# Antibody replacements against a putative metal-binding protein from Prevotellaceae

Target: MEYHAHEVLGMMLGQTFTDASLISAMHNTFGNDAKYYSCSQNDMTAEQLIAFLKSKGKFVEVDGGYTVNTAPGGSCGH

Starting antibody Fv, numbered sequentially along each chain: VH: EVKLQQSGAELVKPGASVKLSCTASGFDLTNDYIHWVKQRPGQGLEWIGRIQVSSGTTKYDPKFQGKATITVDMYSNIAYLRLTSLTSEDTAVYYCGRSSIVSPDILWGAGTTVTVSS VL: DIELTQSPSSVPVTLGESVSISCRSSTSLYDYIEDNLLYWFLQRPGQSPQLLIYYASNRASGVSDRFSGSGSGTDFTLRISRVEAGDFGVYYCLQGFSIPYTFGSGTKLEIK

A model of the two together, with the target as the first chain:
Amino acid sequence: MEYHAHEVLGMMLGQTFTDASLISAMHNTFGNDAKYYSCSQNDMTAEQLIAFLKSKGKFVEVDGGYTVNTAPGGSCGH
Amino acid sequence: EVKLQQSGAELVKPGASVKLSCTASGFDLTNDYIHWVKQRPGQGLEWIGRIQVSSGTTKYDPKFQGKATITVDMYSNIAYLRLTSLTSEDTAVYYCGRSSIVSPDILWGAGTTVTVSS
Amino acid sequence: DIELTQSPSSVPVTLGESVSISCRSSTSLYDYIEDNLLYWFLQRPGQSPQLLIYYASNRASGVSDRFSGSGSGTDFTLRISRVEAGDFGVYYCLQGFSIPYTFGSGTKLEIK
């Protein structure tokens, strides 16, 4: 099952994560075998998606880790 | 230095198959996708498809389904494009390209010319 | 498939002049996570394409500041200031928004 990166941003709203806790939350929410995609990327593991989102500057640094302030819906993938 | 090195020119007959190679050096194949692009003589560029190097998973433009097969050998860092049932419409330069999950950069090989001639 | 319409198809230019090239998409290329997924390439005669601009407006590494990209959504522009001999060739836009990824038909920049 493949999930869009915007669904991960939606799950993160209002919560603080580390890389480890985000991976755990993604596995709990979407499944251990889930793959992730964006408009330009597909077939990403949870670790690859986290690296992707960091490279796009989508995480806001806070005490104890990072969070997201907004999570607009996706427009390209279904 | 990151580099894509493509195999040499091919002269082939209609109905045959050909396998083109694209050797990667000096980059992290864990995050990379290898793309293939076709350019017929005097014409523009057409995206054929791509392979995610880490998983071997492919995506294709539907019009190349059944014509093109993209594979990768992670141990040798070589990506391949196999073209089957060749016709004159397959005469083109074929480029490999690299994109990455974590970088916006796009690197191109020098291209391989395939000529289909009876 | 997303269509990219480039204009003009060719443009003669005198060295030192500035020129603008247009790429129009049949649908918006904007994505919150990845920005405008529009790339510009230059293919010089007999060479492979070279990335100039990614995400509509960001210059690729090593690309002169004489190249600038602008636009969002469906309308994009590449501007080339103070054209030099190495700038002649065919310019292509590419959308990375939806598979199959598609190129524009090209704009040939040629000496006047």
């Amino acid at each position: 099952m493949e999930y869009h990166a915007h669904e991960v941003l939606g799950m993160m709203l209002g919560q603080t994560f580390t890389d480890a806790s985000l991976i755990s939350a993604m596995h709990n929410t979407f499944g251990n075998d889930a793959k992730y995609y964006s408009c330009s990327q597909n077939d990403m593991t949870a670790e690859q998606l986290i690296a992707f989102l960091k490279s796009k500057g989508k995480f806001v640094e806070v005490d104890g880790g990072y969070t997201v302030n907004t999570a607009p819906g996706g427009s390209c993938g279904h | 230095e990151v580099k894509l090195q493509q195999s040499g020119a091919e002269l082939v007959k209609p109905g045959a198959s050909v396998k083109l190679s694209c050797t990667a050096s000096g980059f992290d194949l864990t995050n990379d996708y290898i793309h293939w692009v076709k350019q017929r003589p005097g014409q523009g560029l057409e995206w054929i498809g791509r392979i995610q190097v880490s998983s071997g998973t492919t995506k294709y433009d539907p019009k190349f389904q059944g014509k093109a097969t993209i594979t990768v050998d992670m141990y040798s860092n070589i990506a391949y494009l196999r073209l089957t049932s060749l016709t004159s419409e397959d005469t083109a330069v074929y480029y490999c390209g690299r994109s990455s999950i974590v970088s916006p950069d796009i690197l191109w090989g020098a291209g391989t010319t395939v000529t289909v001639s009876s | 498939d997303i269509e990219l319409t480039q204009s003009p198809s060719s443009v003669p230019v005198t060295l030192g002049e500035s020129v603008s090239i247009s790429c129009r998409s049949s649908t918006s290329l904007y994505d919150y996570i990845e920005d405008n997924l529009l790339y510009w390439f230059l293919q010089r005669p007999g060479q492979s394409p070279q990335l100039l601009i990614y995400y509509a407006s960001n210059r690729a590494s090593g690309v002169s500041d004489r190249f600038s990209g602008s636009g969002s959504g469906t309308d994009f522009t590449l501007r080339i200031s103070r054209v030099e001999a190495g700038d002649f060739g065919v310019y292509y836009c590419l959308q990375g928004f939806s598979i199959p990824y598609t190129f524009g038909s090209g704009t040939k920049l040629e000496i006047k």

All structures and binding effects here are computational predictions, not experimental measurements.

## Light Ile33Leu

Problem: Can leucine stand in for isoleucine in CDR-L1?

Solution: The mutant comes out behind in the prediction. Ile33 nestles among target Ala5, His6, Leu9, Phe52, Leu53, Lys56 and Lys58, while leucine keeps only Phe52, Leu53 and Lys58. The two are equally large, so branching probably determines the fit.

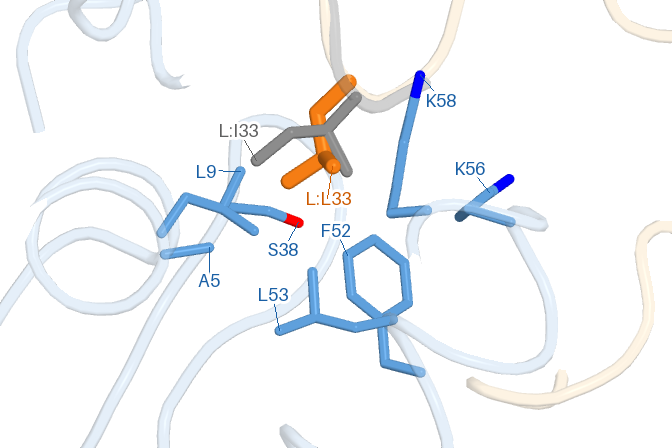
Light Ile33Leu near target Leu9, Phe52 and Leu53, with the old side chain gray, the new one orange and target residues blue. In every panel, a dashed line is a polar contact in that particular model; the text follows the consensus of the predictions, so the two can differ.

## Light Phe97Lys

Problem: What does lysine do at this CDR-L3 position?

Solution: Computed binding goes down. Phe97 lies against target Cys39, Ser75 and Cys76. Lysine reaches the cysteines but loses Ser75, suggesting that a flexible, charged chain covers this patch less well than a flat ring.

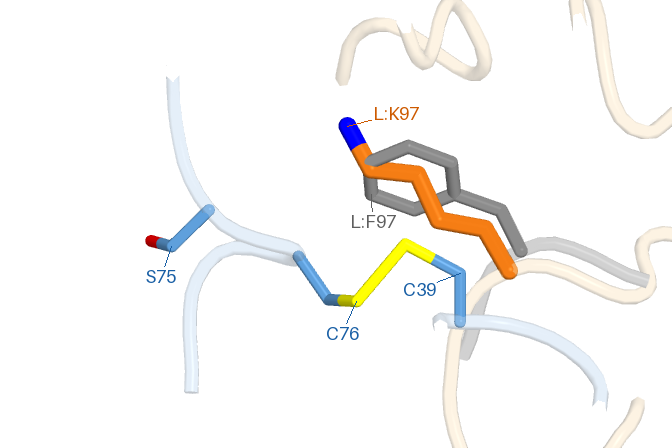
Light Phe97Lys beside target Cys39, Ser75 and Cys76.

## Heavy Thr57Ser

Problem: Does removing a methyl group in CDR-H2 matter?

Solution: The replacement is predicted to be beneficial, and this mutant becomes the incumbent. Threonine simply rests against target Asp43, whereas serine also hydrogen-bonds to it. Without the methyl, the hydroxyl may turn more freely toward its partner.

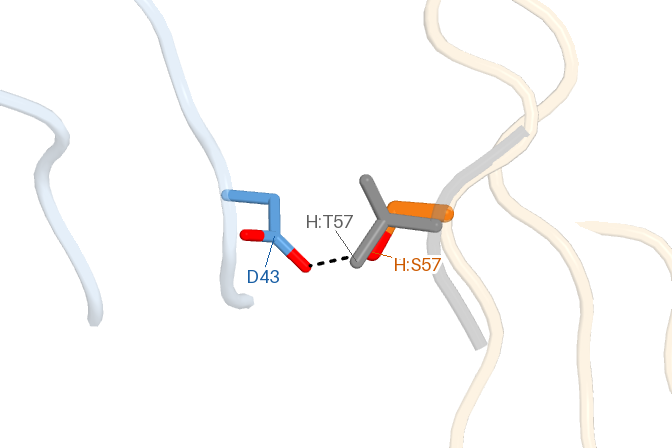
Heavy Thr57Ser beside target Asp43.

## Light Tyr32Leu

Problem: Can an aliphatic side chain replace this CDR-L1 ring?

Solution: Computed binding drops sharply. Tyr32 fits against target Leu9, Lys58, Thr70 and Pro72. Leucine keeps the backbone hydrogen bond to Lys58 but trades that packing for Gly73, and light Tyr30 and Asp31 lose their bonds to target Ser75. The ring seems to help seat the loop.

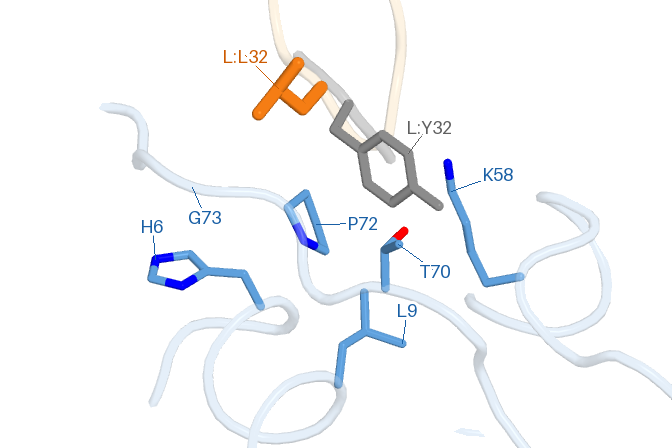
Light Tyr32Leu among target Leu9, Lys58, Thr70, Pro72 and Gly73.

## Light Phe97Ile

Problem: How does a branched hydrophobe fare at light 97?

Solution: It comes out far behind in the prediction. Isoleucine retains target Cys39 but misses Ser75 and Cys76, and CDR-L1 again loses its bonds to Ser75. Hydrophobicity apparently cannot substitute for phenylalanine's reach.

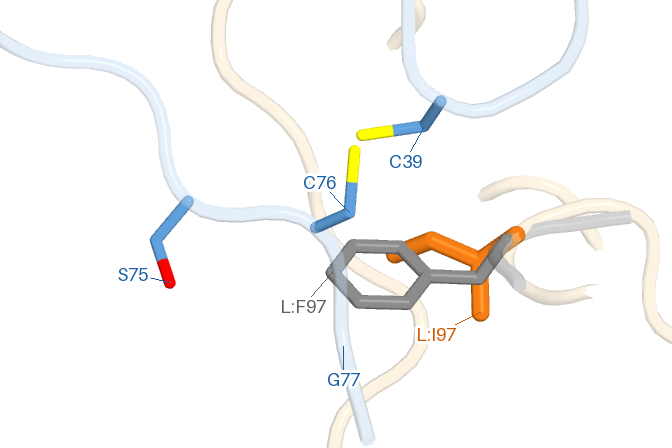
Light Phe97Ile near target Cys39, Ser75 and Cys76.

## Heavy Ser100Asp and light Tyr32Phe/Phe97Leu

Problem: What happens when CDR-H3 gains an acid while both light rings change?

Solution: The combination is predicted to be strongly deleterious. Heavy Asp100, like serine, only grazes target Gln41. Light Phe32 keeps target Leu9, Pro72 and the backbone bond to Lys58, but stops packing against Lys58 and Thr70. Light Leu97 merely brushes target Cys39. Both light positions lose contact, though their shares of the cost are unknown.

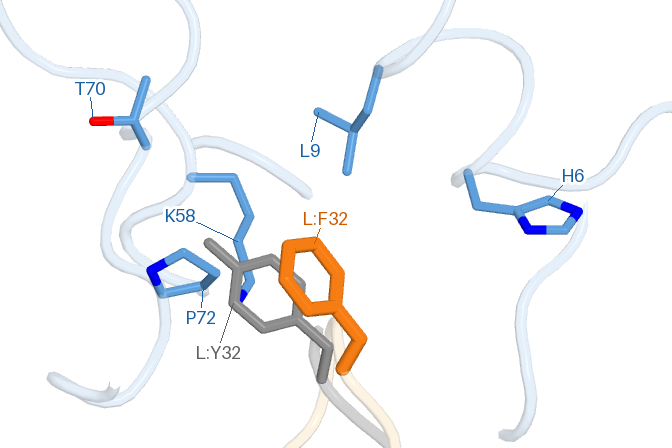
Light Tyr32Phe near target Leu9, Lys58, Thr70 and Pro72.

## Heavy Tyr33Phe/Arg50Gly and light Tyr55Ile

Problem: What follows from removing polar groups in CDR-H1, CDR-H2 and CDR-L2?

Solution: Computed binding falls steeply, and the antibody docks differently. In the incumbent, heavy Tyr33 and Arg50 hydrogen-bond to target Asn42, Arg50 forms a salt bridge with target Asp43, and light Tyr55 bonds to target Lys56. Now Phe33 meets target Thr70 and Ala71, while Gly50 and Ile55 have no lasting partners. Those polar links may jointly set the orientation.

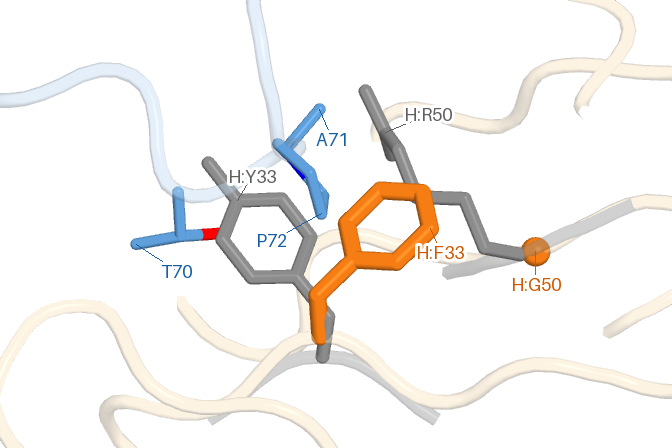
Heavy Tyr33Phe/Arg50Gly near target Thr70, Ala71 and Pro72, with the old binder overlaid on the new pose.

## Light Tyr32Asn

Problem: Does a small amide suit light 32?

Solution: The prediction puts this mutant far behind. Asparagine bonds to target His6 and touches Gly73, but gives up tyrosine's packing against Leu9, Lys58, Thr70 and Pro72. As with leucine, the loop's bonds to target Ser75 vanish. A new hydrogen bond seems poor compensation for the ring.

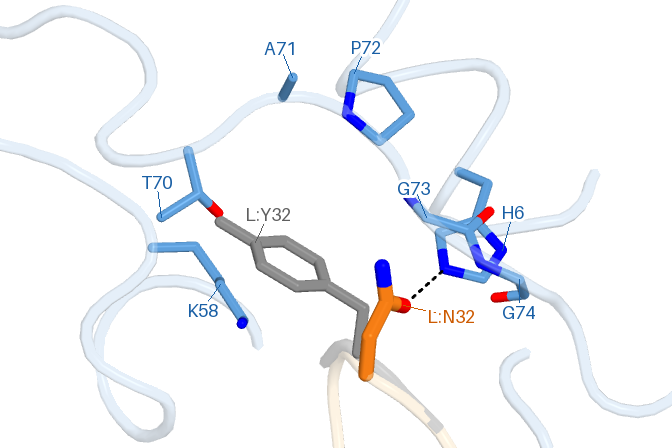
Light Tyr32Asn among target His6, Lys58, Pro72 and Gly73.

## Heavy Tyr33Asp

Problem: Can a carboxylate take this CDR-H1 tyrosine's place?

Solution: The replacement is predicted to be deleterious. Tyrosine leans on target Gln41 and hydrogen-bonds to the Asn42 backbone. Aspartate hardly reaches Gln41 and loses the bond, probably because it is too short.

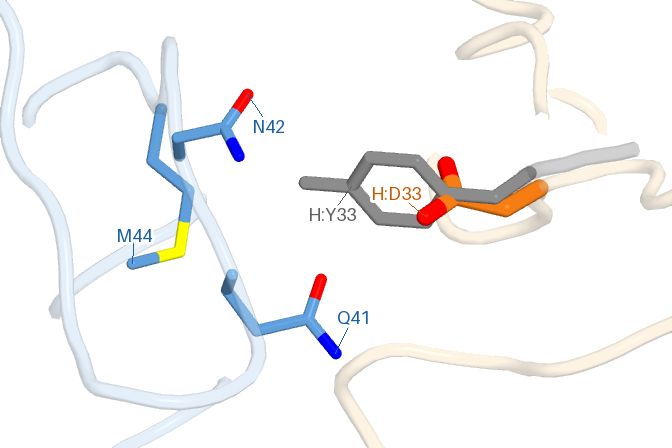
Heavy Tyr33Asp near target Gln41, Asn42 and Met44.

## Light Gly96Arg

Problem: What does adding a long side chain to CDR-L3 do?

Solution: Computed binding goes up, making this the incumbent. Glycine only skims target Cys39 and Ser40, whereas arginine lies against Ser40 and bonds to its backbone. Heavy Ser100 also gains a backbone bond to target Gln41. Arginine likely fills unused space beside this loop.

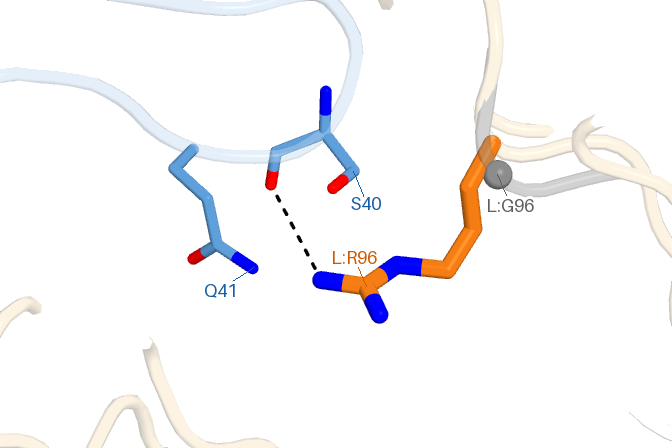
Light Gly96Arg beside target Ser40 and Gln41.

## Heavy Tyr33Val and light Tyr30Asp/Tyr32Leu

Problem: How do smaller residues fare in place of these tyrosines?

Solution: The mutant lands far behind in the prediction. Heavy Val33 loses the bond to target Asn42, light Asp30 gives up a faint contact with target Ser75, and light Leu32 again swaps the ring's packing for target Gly73. Tyr32Leu was very costly alone, so the others' effects remain unclear.

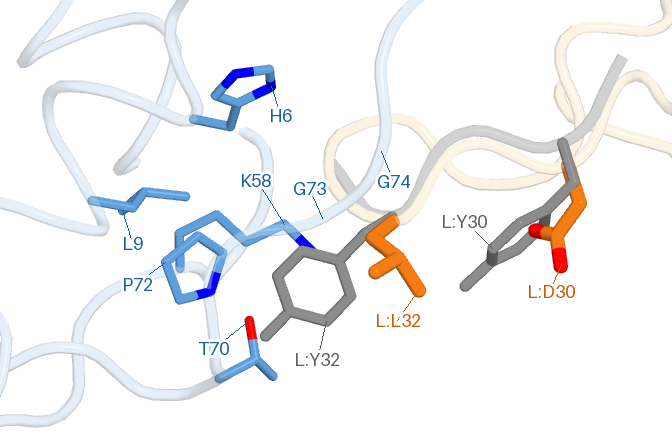
Light Tyr30Asp/Tyr32Leu near target Leu9, Lys58, Pro72 and Gly73.

## Light Tyr30Thr/Leu37Tyr/Phe97Trp

Problem: What if light 30 shrinks while light 37 and 97 grow?

Solution: The set is predicted to be highly deleterious. In the incumbent, Leu37 and Phe97 both touch target Cys39, and Tyr30 brushes target Ser75. The mutant cannot be placed reliably, so crowding around Cys39 is only a guess.

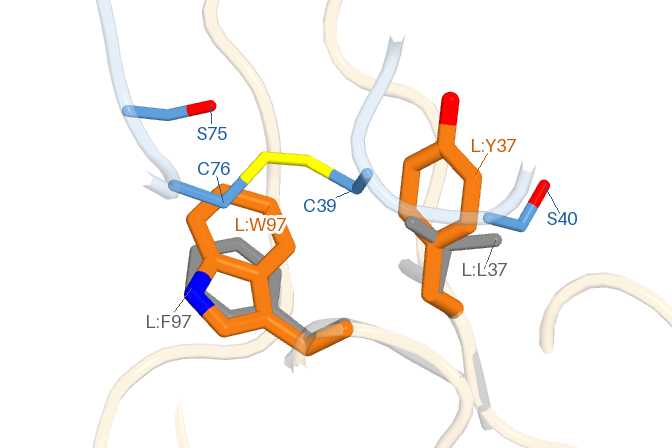
Light Leu37Tyr/Phe97Trp near target Cys39, Ser40 and Cys76, with the mutant overlaid on the earlier design's pose.

## Light Leu37Ile

Problem: Does branching matter at this CDR-L1 position?

Solution: The replacement is predicted to be neutral, and the incumbent stays. Both residues rest against target Cys39, although light Tyr101 loses its bond to that cysteine's backbone. This spot appears less sensitive to shape than light 33.

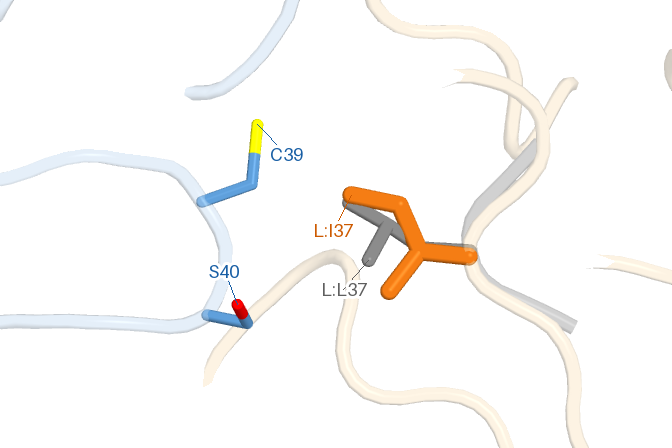
Light Leu37Ile beside target Cys39 and Ser40.

## Heavy Ser54Asp/Ser99Asn and light Tyr101Phe

Problem: What comes of swapping heavy serines and removing a CDR-L3 hydroxyl?

Solution: The mutant comes out ahead in the prediction and becomes the incumbent. Heavy Asp54 preserves serine's bond to target Gln48. Heavy Asn99, in CDR-H3, bonds to target Gln41, where serine had no stable contact. Light Phe101 trades tyrosine's bonds to the target Cys39 and Ser40 backbone for packing against Ser40.

Nearby, heavy Asn31, Ser55 and Ile101 gain hydrogen bonds, while heavy Arg50 loses its salt bridge. The reworked polar network may explain the gain, but no replacement can be credited individually.

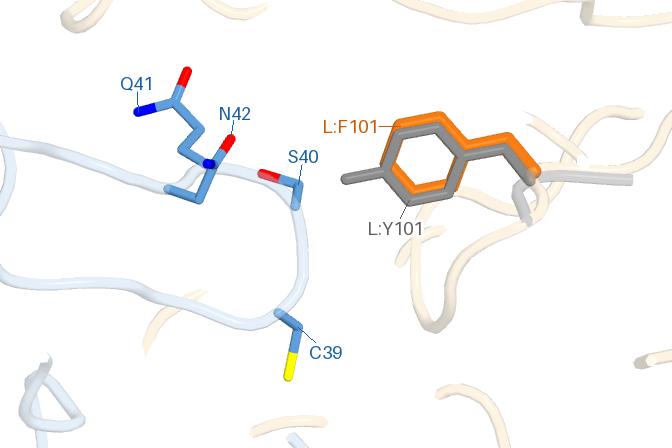
Light Tyr101Phe near target Cys39, Ser40 and Gln41.

## Heavy Arg50Ala and light Leu37Val/Tyr55Trp

Problem: What happens when two side chains shrink and a CDR-L2 ring grows?

Solution: Computed binding is essentially unchanged, so the incumbent stands. Heavy Ala50 loses arginine's bonds to target Ser40 and Asn42. Light Val37 leaves target Cys39, and light Trp55 lies against target Lys56 without tyrosine's hydrogen bond. New packing by heavy Tyr33 against target Asn42 and heavy Ile101 against target Phe52 may offset these losses.

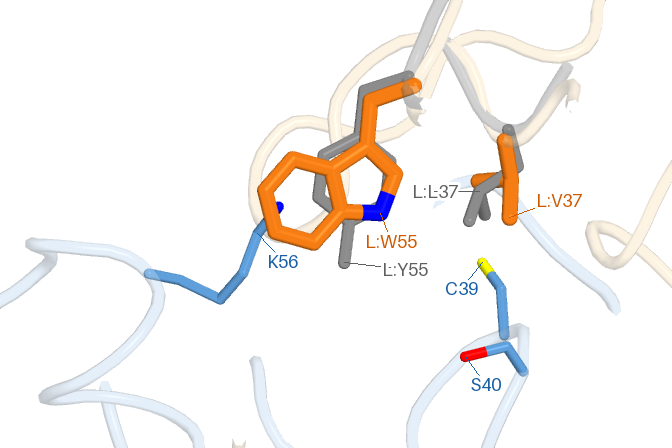
Light Leu37Val/Tyr55Trp near target Cys39, Ser40 and Lys56.

## What this target wants

The best design carries heavy Ser54Asp/Thr57Ser/Ser99Asn and light Gly96Arg/Tyr101Phe. It comes out far ahead of the start in the prediction, with a confidently modelled interface.

Final sequence: VH: EVKLQQSGAELVKPGASVKLSCTASGFDLTNDYIHWVKQRPGQGLEWIGRIQVDSGSTKYDPKFQGKATITVDMYSNIAYLRLTSLTSEDTAVYYCGRNSIVSPDILWGAGTTVTVSS VL: DIELTQSPSSVPVTLGESVSISCRSSTSLYDYIEDNLLYWFLQRPGQSPQLLIYYASNRASGVSDRFSGSGSGTDFTLRISRVEAGDFGVYYCLQRFSIPFTFGSGTKLEIK

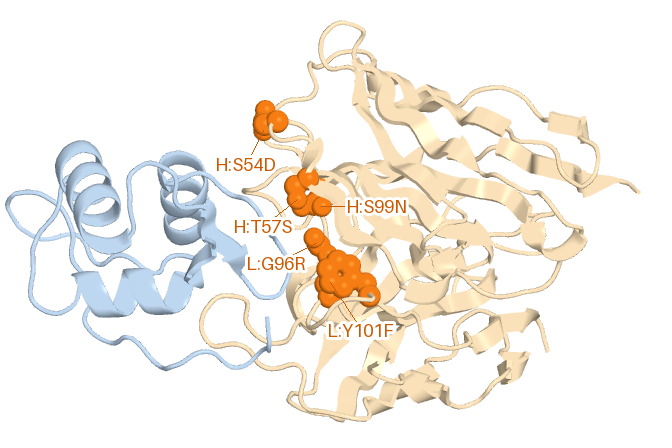
The final complex, with the target pale blue, the binder pale orange and side chains that differ from the start as orange spheres.

The predictions favor close shape matching on the light chain: tyrosine at 32 against target Leu9, Lys58, Thr70 and Pro72, isoleucine at 33 beside target Phe52 and Leu53, and phenylalanine at 97 over target Cys39, Ser75 and Cys76.

Along target Ser40 to Asp43, they favor hydrogen-bonding side chains of suitable length: heavy Tyr33, heavy Ser57 and light Arg96. Heavy Asp54, heavy Asn99 and light Phe101 are supported only as a set. Light 37 accepts leucine or isoleucine, and heavy Arg50 appears dispensable in at least one combination.

The predictions argue against giving up the rings at light 32, light 97 or heavy 33, and against assuming that isoleucine and leucine are interchangeable at light 33.